# A Nanobody Against an IS30-like Helix-Turn-Helix Domain

A helical tyrosine, with lysine and arginine side chains nearby, marked the binding site on the target, a transposase IS30-like HTH domain-containing protein. Every structure and binding change described here was computed rather than measured.

Target sequence: MSGYRYLTLADRQTLEALYLEGDRVQDIADQIGVHVATVYKELKRGETGGLDRNMRREYSATLAQRRLAENFKRRGRKTDEADRSDLAEAVKV

Starting nanobody: EVQLVESGGGLVKPGGSLRLSCAASGRSLSFFSMAWFRQAPGKEREFVSAIEIDDDTEYADSVKGRFTISRDNAKNSLYLQMNSLRAEDTAVYYCAADDMMRDISRPSNVQYWGQGTLVTVSS

A model of the two together, with the target as the first chain:
Amino acid sequence: MSGYRYLTLADRQTLEALYLEGDRVQDIADQIGVHVATVYKELKRGETGGLDRNMRREYSATLAQRRLAENFKRRGRKTDEADRSDLAEAVKV
Amino acid sequence: EVQLVESGGGLVKPGGSLRLSCAASGRSLSFFSMAWFRQAPGKEREFVSAIEIDDDTEYADSVKGRFTISRDNAKNSLYLQMNSLRAEDTAVYYCAADDMMRDISRPSNVQYWGQGTLVTVSS
């Protein structure tokens, strides 16, 4: 259970900022307090299809939140625990 | 830190097959973009194939349909199945990895390289 938790809106915003600064993904995970796997999954969820100024695959926290909300509606009641937590946070924004 | 070690190279006749392996140590490969590159004598290192963290694959046109990239996260290994080999496939083949979400098909984006394994296709 150690090192496992769900991303909040604030976490996504922190991720977006640190990633754009060029931080290593492991260092971002350490700062947010989640497992590195959670950050990689999130980066894929919010990828825009383009490259950022650091020549990395661009991430958007806003796009990630929208996709999470869309996935929840399409899946009905079948909900990943992490996805449900993130969706609840996104709706509050 | 990650160490990559290639194996499976050797001498094979045209039309033959080889399977290359790349074993990783230090960290799990499941969060990496991985690729194979090759370098023939006197030529620049060229992209062969890539596999992304979501298992999407890409192939150079010269190998498409003949080569298959795969990985086994449980064995922390990357593979390249090479079929219908030709003389022009003769090269040192290198395993490559990046965990920064960069385009692995560009050599300048490769974070870790293996030492290479020689493939010779000759009569």
């Amino acid at each position: 259970m150690s090192g496992y938790r769900y991303l909040t809106l604030a976490d996504r915003q922190t991720l977006e900022a640190l990633y754009l600064e060029g931080d290593r993904v492991q260092d971002i995970a350490d700062q947010i307090g989640v497992h590195v796997a959670t950050v990689y999954k999130e980066l894929k969820r919010g990828e825009t299809g383009g490259l950022d100024r650091n020549m990395r695959r661009e991430y958007s926290a806003t796009l990630a939140q929208r996709r999470l909300a869309e996935n929840f509606k399409r899946r009905g009641r079948k909900t990943d625990e992490a996805d449900r937590s993130d969706l609840a946070e996104a709706v509050k924004v | 830190e990650v160490q990559l070690v290639e194996s499976g190279g050797g001498l094979v006749k045209p039309g033959g097959s080889l399977r290359l392996s790349c074993a990783a140590s230090g960290r799990s490969l499941s969060f990496f973009s991985m690729a194979w590159f090759r370098q023939a004598p006197g030529k620049e290192r060229e992209f062969v194939s890539a596999i992304e963290i979501d298992d999407d694959t890409e192939y150079a046109d010269s190998v498409k349909g003949r080569f298959t990239i795969s990985r086994d996260n449980a064995k922390n290994s990357l593979y390249l199945q090479m079929n219908s080999l030709r003389a022009e496939d003769t090269a040192v083949y290198y395993c490559a990895a990046d965990d920064m979400m960069r385009d692995i098909s560009r050599p300048s984006n490769v974070q870790y390289w293996g030492q290479g394994t020689l493939v010779t296709v000759s009569s």

Numbering is sequential along each chain, with no antibody scheme applied. That tyrosine, target Tyr40, initially lay against Phe31 of the binder's CDR1 loop and Met101 of CDR3. Around it, binder Glu52, Asp54 and Asp99 formed salt bridges with target Arg57, Lys44 and Arg24, respectively. Each mutant was made from the baseline, the best design up to that point, and compared with it.

## The surface around target Tyr40

The mutant combining Ile53 to Leu with Met101 to Val showed a large predicted loss in affinity. Binder Ile53, in CDR2, had only grazed target Tyr40, whereas Met101 had nestled against target Tyr19, Tyr40 and Leu43 and shared a main-chain hydrogen bond with Arg57. No reliable complex emerged. Short, branched valine may have failed to span that hydrophobic surface, although its effect was not isolated.

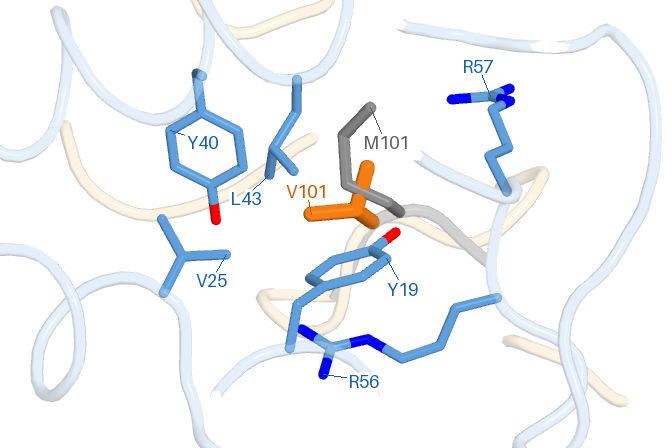
Binder Met101 to Val, with the old side chain gray, the new one orange, and target residues including Tyr19, Tyr40 and Leu43 blue. Here and below, any dashes link polar atoms that lie close in one sampled model; a bond that most other predictions lack is treated as absent in the text.

Ser30 to Asp with Ile53 to Met was predicted to make the nanobody a better binder. Position 30, in CDR1, made no lasting contact in either form, but Met53 settled against target Tyr40. Methionine's longer, flexible chain plausibly reached the ring more easily, while aspartate may have complemented the site's positive charge from a distance. Both substitutions entered the baseline.

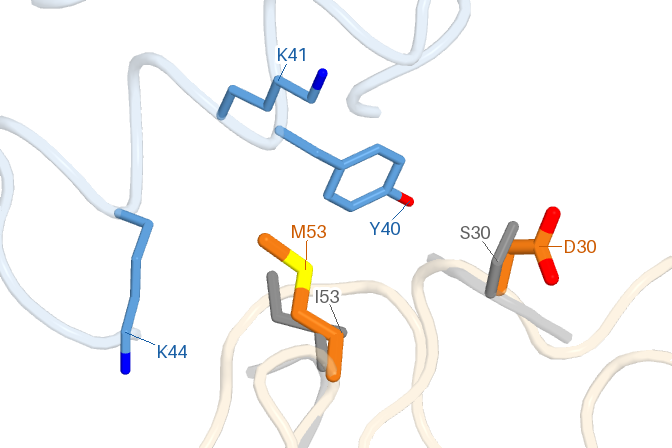
Binder Ile53 to Met and Ser30 to Asp, with target Tyr40, Lys41 and Lys44.

## The CDR1 and CDR2 side

Introduced together, Arg27 to Asp and Glu52 to Tyr severely impaired modelled binding. Binder Arg27 had sat near the like charge of target Arg24, and Glu52 had paired with target Arg57. The mutant could not be placed with confidence, suggesting that losing the salt bridge outweighed any relief from repulsion.

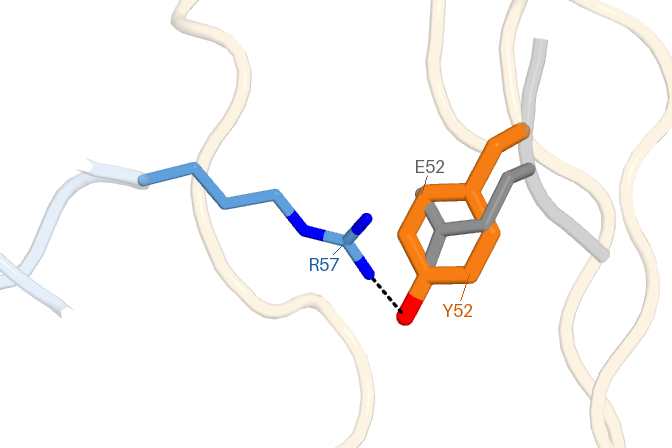
Binder Glu52 to Tyr, with target Arg57.

Phe31 to Met was predicted to reduce affinity sharply. The binder's ring had rested on target Ala37 and Tyr40, and methionine left the binding geometry unresolved. In this baseline, a flexible hydrophobic chain apparently could not stand in for a flat, rigid ring.

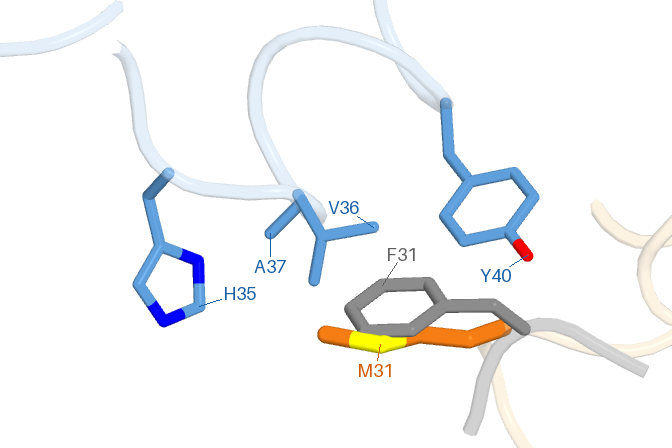
Binder Phe31 to Met, with target His35, Val36, Ala37 and Tyr40.

The calculation placed Phe31 to Asp with Val110 to Ala far below the baseline. Binder Val110, in CDR3, had made no persistent target contact, so the loss of Phe31's packing against target Ala37 and Tyr40 was the more obvious suspect. With no dependable complex to inspect, an effect of Ala110 on loop shape also remained possible.

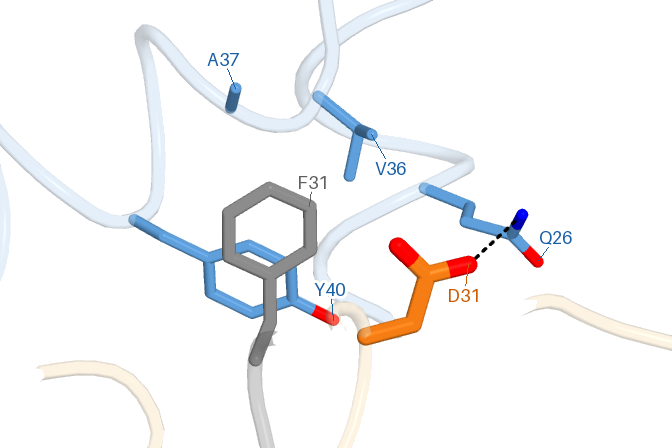
Binder Phe31 to Asp, with target Gln26, Val36, Ala37 and Tyr40.

## CDR3 between the helices and target Arg57

With Met53 to Val and Met101 to Tyr, the complex was expected to be less stable. Binder Val53 still touched target Tyr40. Tyr101 kept methionine's packing partners, leaned on target Arg57 and hydrogen-bonded to target Glu47, but lost the main-chain pairing with Arg57. Binder Phe31 gained contact with target His35 and a backbone hydrogen bond to Tyr40, and binder Arg102 gained one to target Arg57. Given these additions, the contacts did not readily explain the decline.

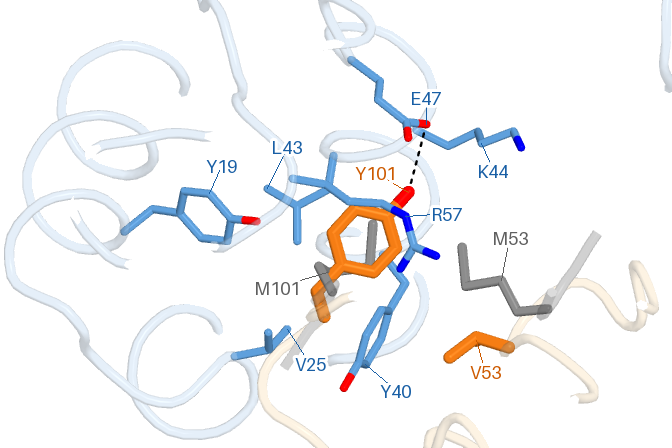
Binder Met101 to Tyr and Met53 to Val, with target Tyr19, Tyr40, Glu47 and Arg57.

The Asp103 to Trp mutant registered a computed loss in affinity. Binder Asp103 had formed a salt bridge with target Arg57 in the baseline, and tryptophan lay against that arginine instead. Aromatic rings can associate favorably with arginine, but here an opposite charge seemed the better partner.

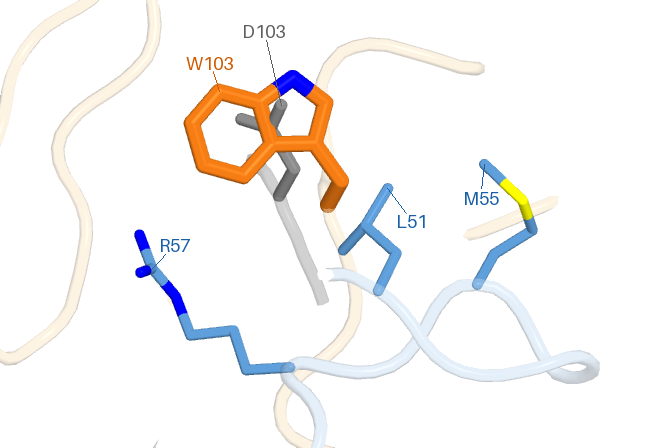
Binder Asp103 to Trp, with target Leu51, Met55 and Arg57.

Met53 to Ile with Met101 to Ala was predicted to leave a much poorer binder. No convincing bound arrangement was found. Isoleucine merely restored the starting residue, so the likelier cause was alanine, whose methyl group could hardly cover target Tyr19, Tyr40 and Leu43.

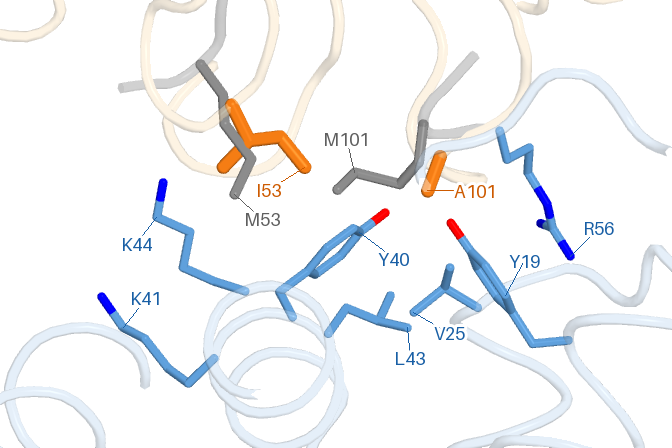
Binder Met101 to Ala and Met53 to Ile, with target Tyr19, Tyr40 and Leu43.

On its own, Asp99 to Tyr greatly weakened predicted binding. Binder Asp99 had made a backbone hydrogen bond with target Tyr40, and the mutant had no well-defined position on the target. A bulky neutral ring may have crowded a spot suited to a small acid.

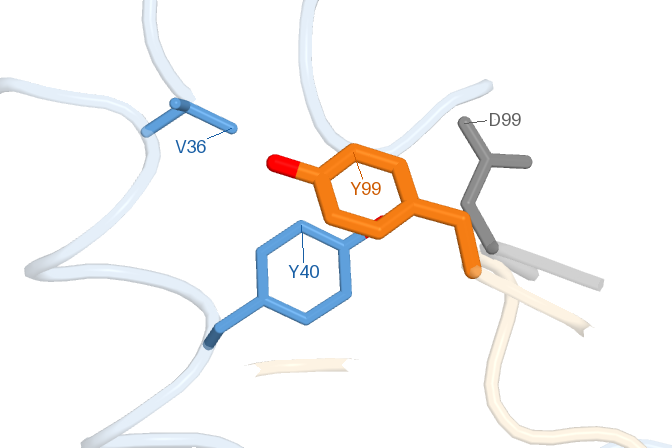
Binder Asp99 to Tyr, with target Val36 and Tyr40.

## The joint face of the binding loops

Together, Phe31 to Asp, Glu52 to Tyr, Met100 to Gly and Met101 to Tyr were predicted to lower affinity steeply. Binder Met100 had lain against target Arg24 and Arg56, with a backbone hydrogen bond to the latter. Glycine removed that side chain and probably loosened CDR3, while Tyr52 removed a charged partner of target Arg57. The resulting geometry was uncertain, and no single substitution could be blamed.

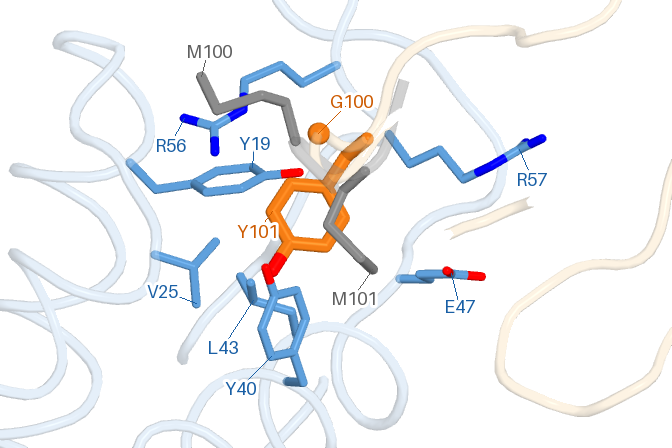
Binder Met101 to Tyr and Met100 to Gly, laid onto the earlier design's pose, with target Tyr40, Glu47, Arg56 and Arg57.

Phe31 to Ile, Met100 to Asp, Arg102 to Tyr and Asp103 to Tyr jointly fell far below the baseline in computed binding. The replaced residues had supplied packing against target Ala37, Tyr40, Arg24 and Arg56, plus a salt bridge to Arg57. No trustworthy complex remained, perhaps because so many supports changed at once.

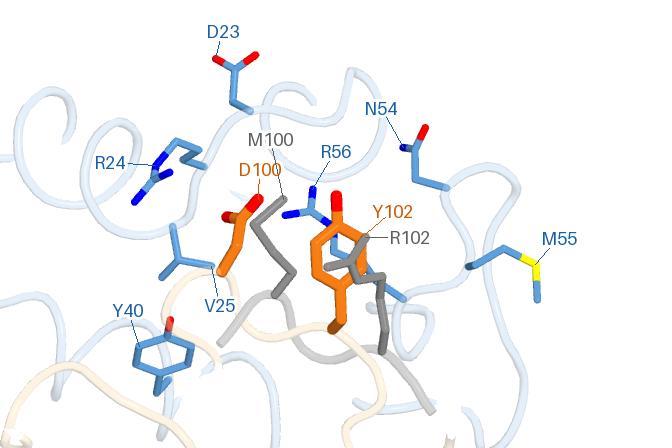
Binder Met100 to Asp and Arg102 to Tyr, with target Arg24, Met55 and Arg56.

Once the binder acquired Phe31 to Asp, Met101 to Tyr, Arg106 to Asn and Ser108 to Ala, the complex was expected to be more stable. Binder Asp31 lay against target Gln26 rather than Ala37 and Tyr40. Tyr101 contacted target Tyr19, Tyr40, Leu43, Lys44 and Arg57, with a hydrogen bond to Glu47 and a backbone hydrogen bond to Arg57. Binder Asp99 exchanged its bond to target Tyr40 for main-chain pairing with Val25 and contact with Arg24. Farther along CDR3, position 106 lost a glancing contact with target Leu51 and Met55, and position 108 remained without a steady partner.

All four substitutions were carried forward. Asp31 and Tyr101 had both appeared in poorer mutants, even together, so their value apparently depended on the surrounding residues, which here included Glu52, Met53 and Met100.

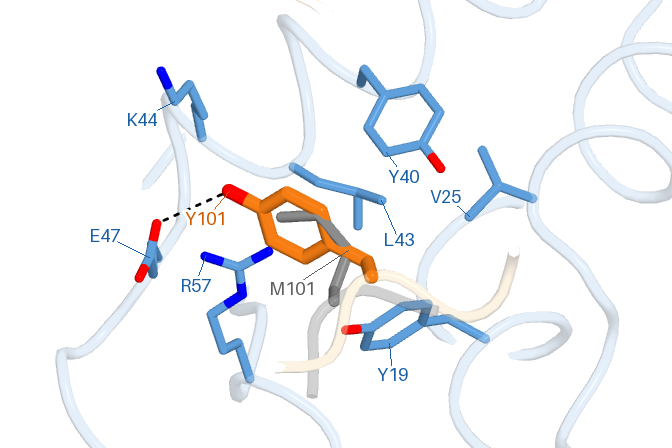
Binder Met101 to Tyr, with target Tyr19, Tyr40, Leu43, Lys44, Glu47 and Arg57.

## Around binder positions 33 and 101

The mutant bearing Ser33 to Ala, Tyr101 to Phe, Arg102 to Ser and Tyr112 to Asn showed a large predicted drop in affinity. Binder Ser33 and Tyr112 had only brushed target Tyr40 and Arg24, respectively. Phenylalanine lacked the hydroxyl for bonding to target Glu47, and serine replaced an arginine that had engaged target Arg56 and Arg57. Either loss might have contributed, but no reliable structure was available to tell.

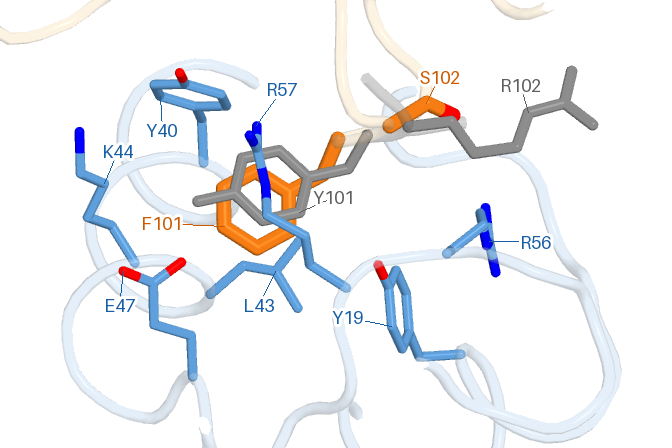
Binder Tyr101 to Phe and Arg102 to Ser, with target Tyr40, Glu47, Arg56 and Arg57.

Tyr101 to Trp was predicted to yield a poorer binder. Tryptophan retained the same packing partners and the backbone hydrogen bond to target Arg57, but lost the bond to target Glu47. This single substitution suggested that tyrosine's hydroxyl offered something that extra aromatic bulk could not replace.

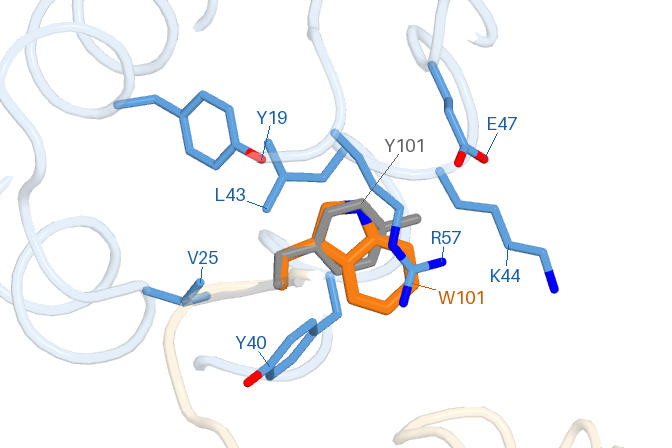
Binder Tyr101 to Trp, with target Tyr19, Tyr40, Glu47 and Arg57.

Introduced alone, Ser33 to Asn improved modelled binding. The larger CDR1 side chain rested against target Tyr40, which serine had scarcely reached. Binder Glu52 gained a salt bridge to target Lys44, and Tyr101 now held target Arg57 through both main-chain pairing and a further hydrogen bond. Filling a small gap may have seated the neighboring loops better, and Asn33 joined the baseline.

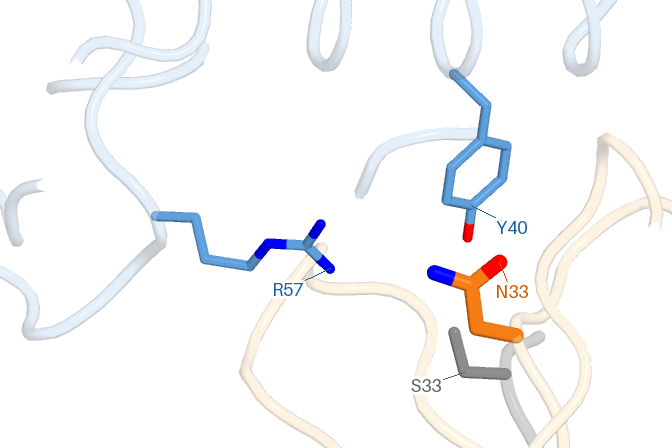
Binder Ser33 to Asn, with target Tyr40 and Arg57.

Tyr101 to Val with Arg102 to Asn was predicted to reduce affinity drastically. The nanobody had no clear placement on the target. Valine presumably could neither cover the surface around target Tyr40 nor reach Glu47, while asparagine may have weakened the contact with target Arg56.

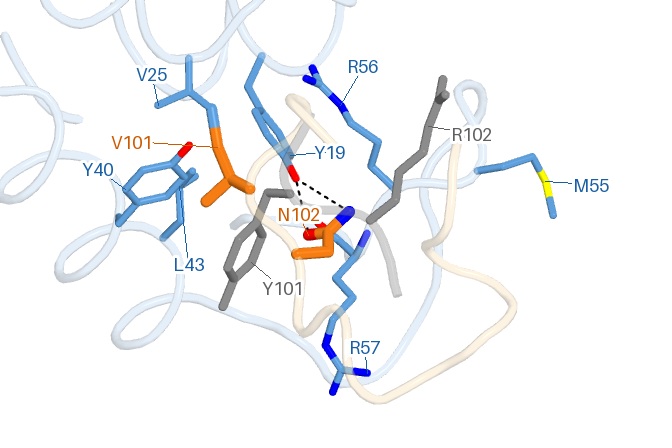
Binder Tyr101 to Val and Arg102 to Asn, with target Tyr19, Tyr40, Leu43, Arg56 and Arg57.

## The whole interface

The best design carried Ser30 to Asp, Phe31 to Asp, Ser33 to Asn, Ile53 to Met, Met101 to Tyr, Arg106 to Asn and Ser108 to Ala. Its interface was modelled with confidence, and its predicted binding was far better than that of the starting nanobody.

Its sequence: EVQLVESGGGLVKPGGSLRLSCAASGRSLDDFNMAWFRQAPGKEREFVSAIEMDDDTEYADSVKGRFTISRDNAKNSLYLQMNSLRAEDTAVYYCAADDMYRDISNPANVQYWGQGTLVTVSS

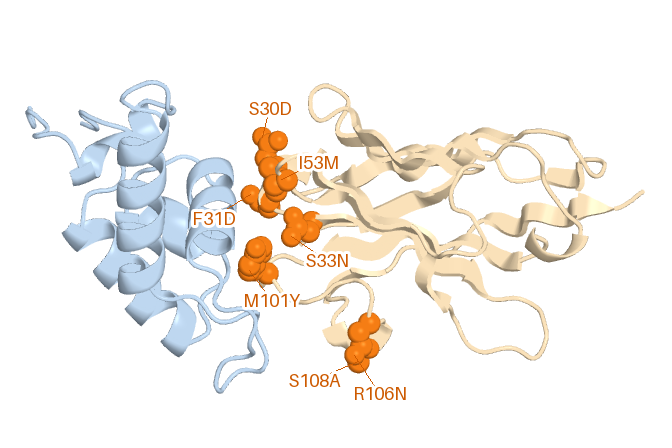
The whole final complex, with the target pale blue, the binder pale orange and side chains that differ from the start as orange spheres.

The predictions favored a binder that enclosed target Tyr40 and met the surrounding positive charges with acids. Binder position 101 called for a side chain long enough to cover target Tyr19, Tyr40 and Leu43, in the best setting a tyrosine that also bonded to Glu47 and Arg57. Binder Asn33 and Met53 added packing around target Tyr40, while Met100 and Arg102 lay along target Arg56. Acids at binder positions 52, 54, 56 and 99 paired with target Lys44, Arg57 and Arg24.

The predictions disfavored mutants with small residues at binder position 100 or 101, tryptophan in place of Tyr101, or aromatic rings in place of the acids at 52, 99 and 103. Position 31 depended on context: phenylalanine gave way successfully only to aspartate, and only alongside Tyr101, Asn106 and Ala108.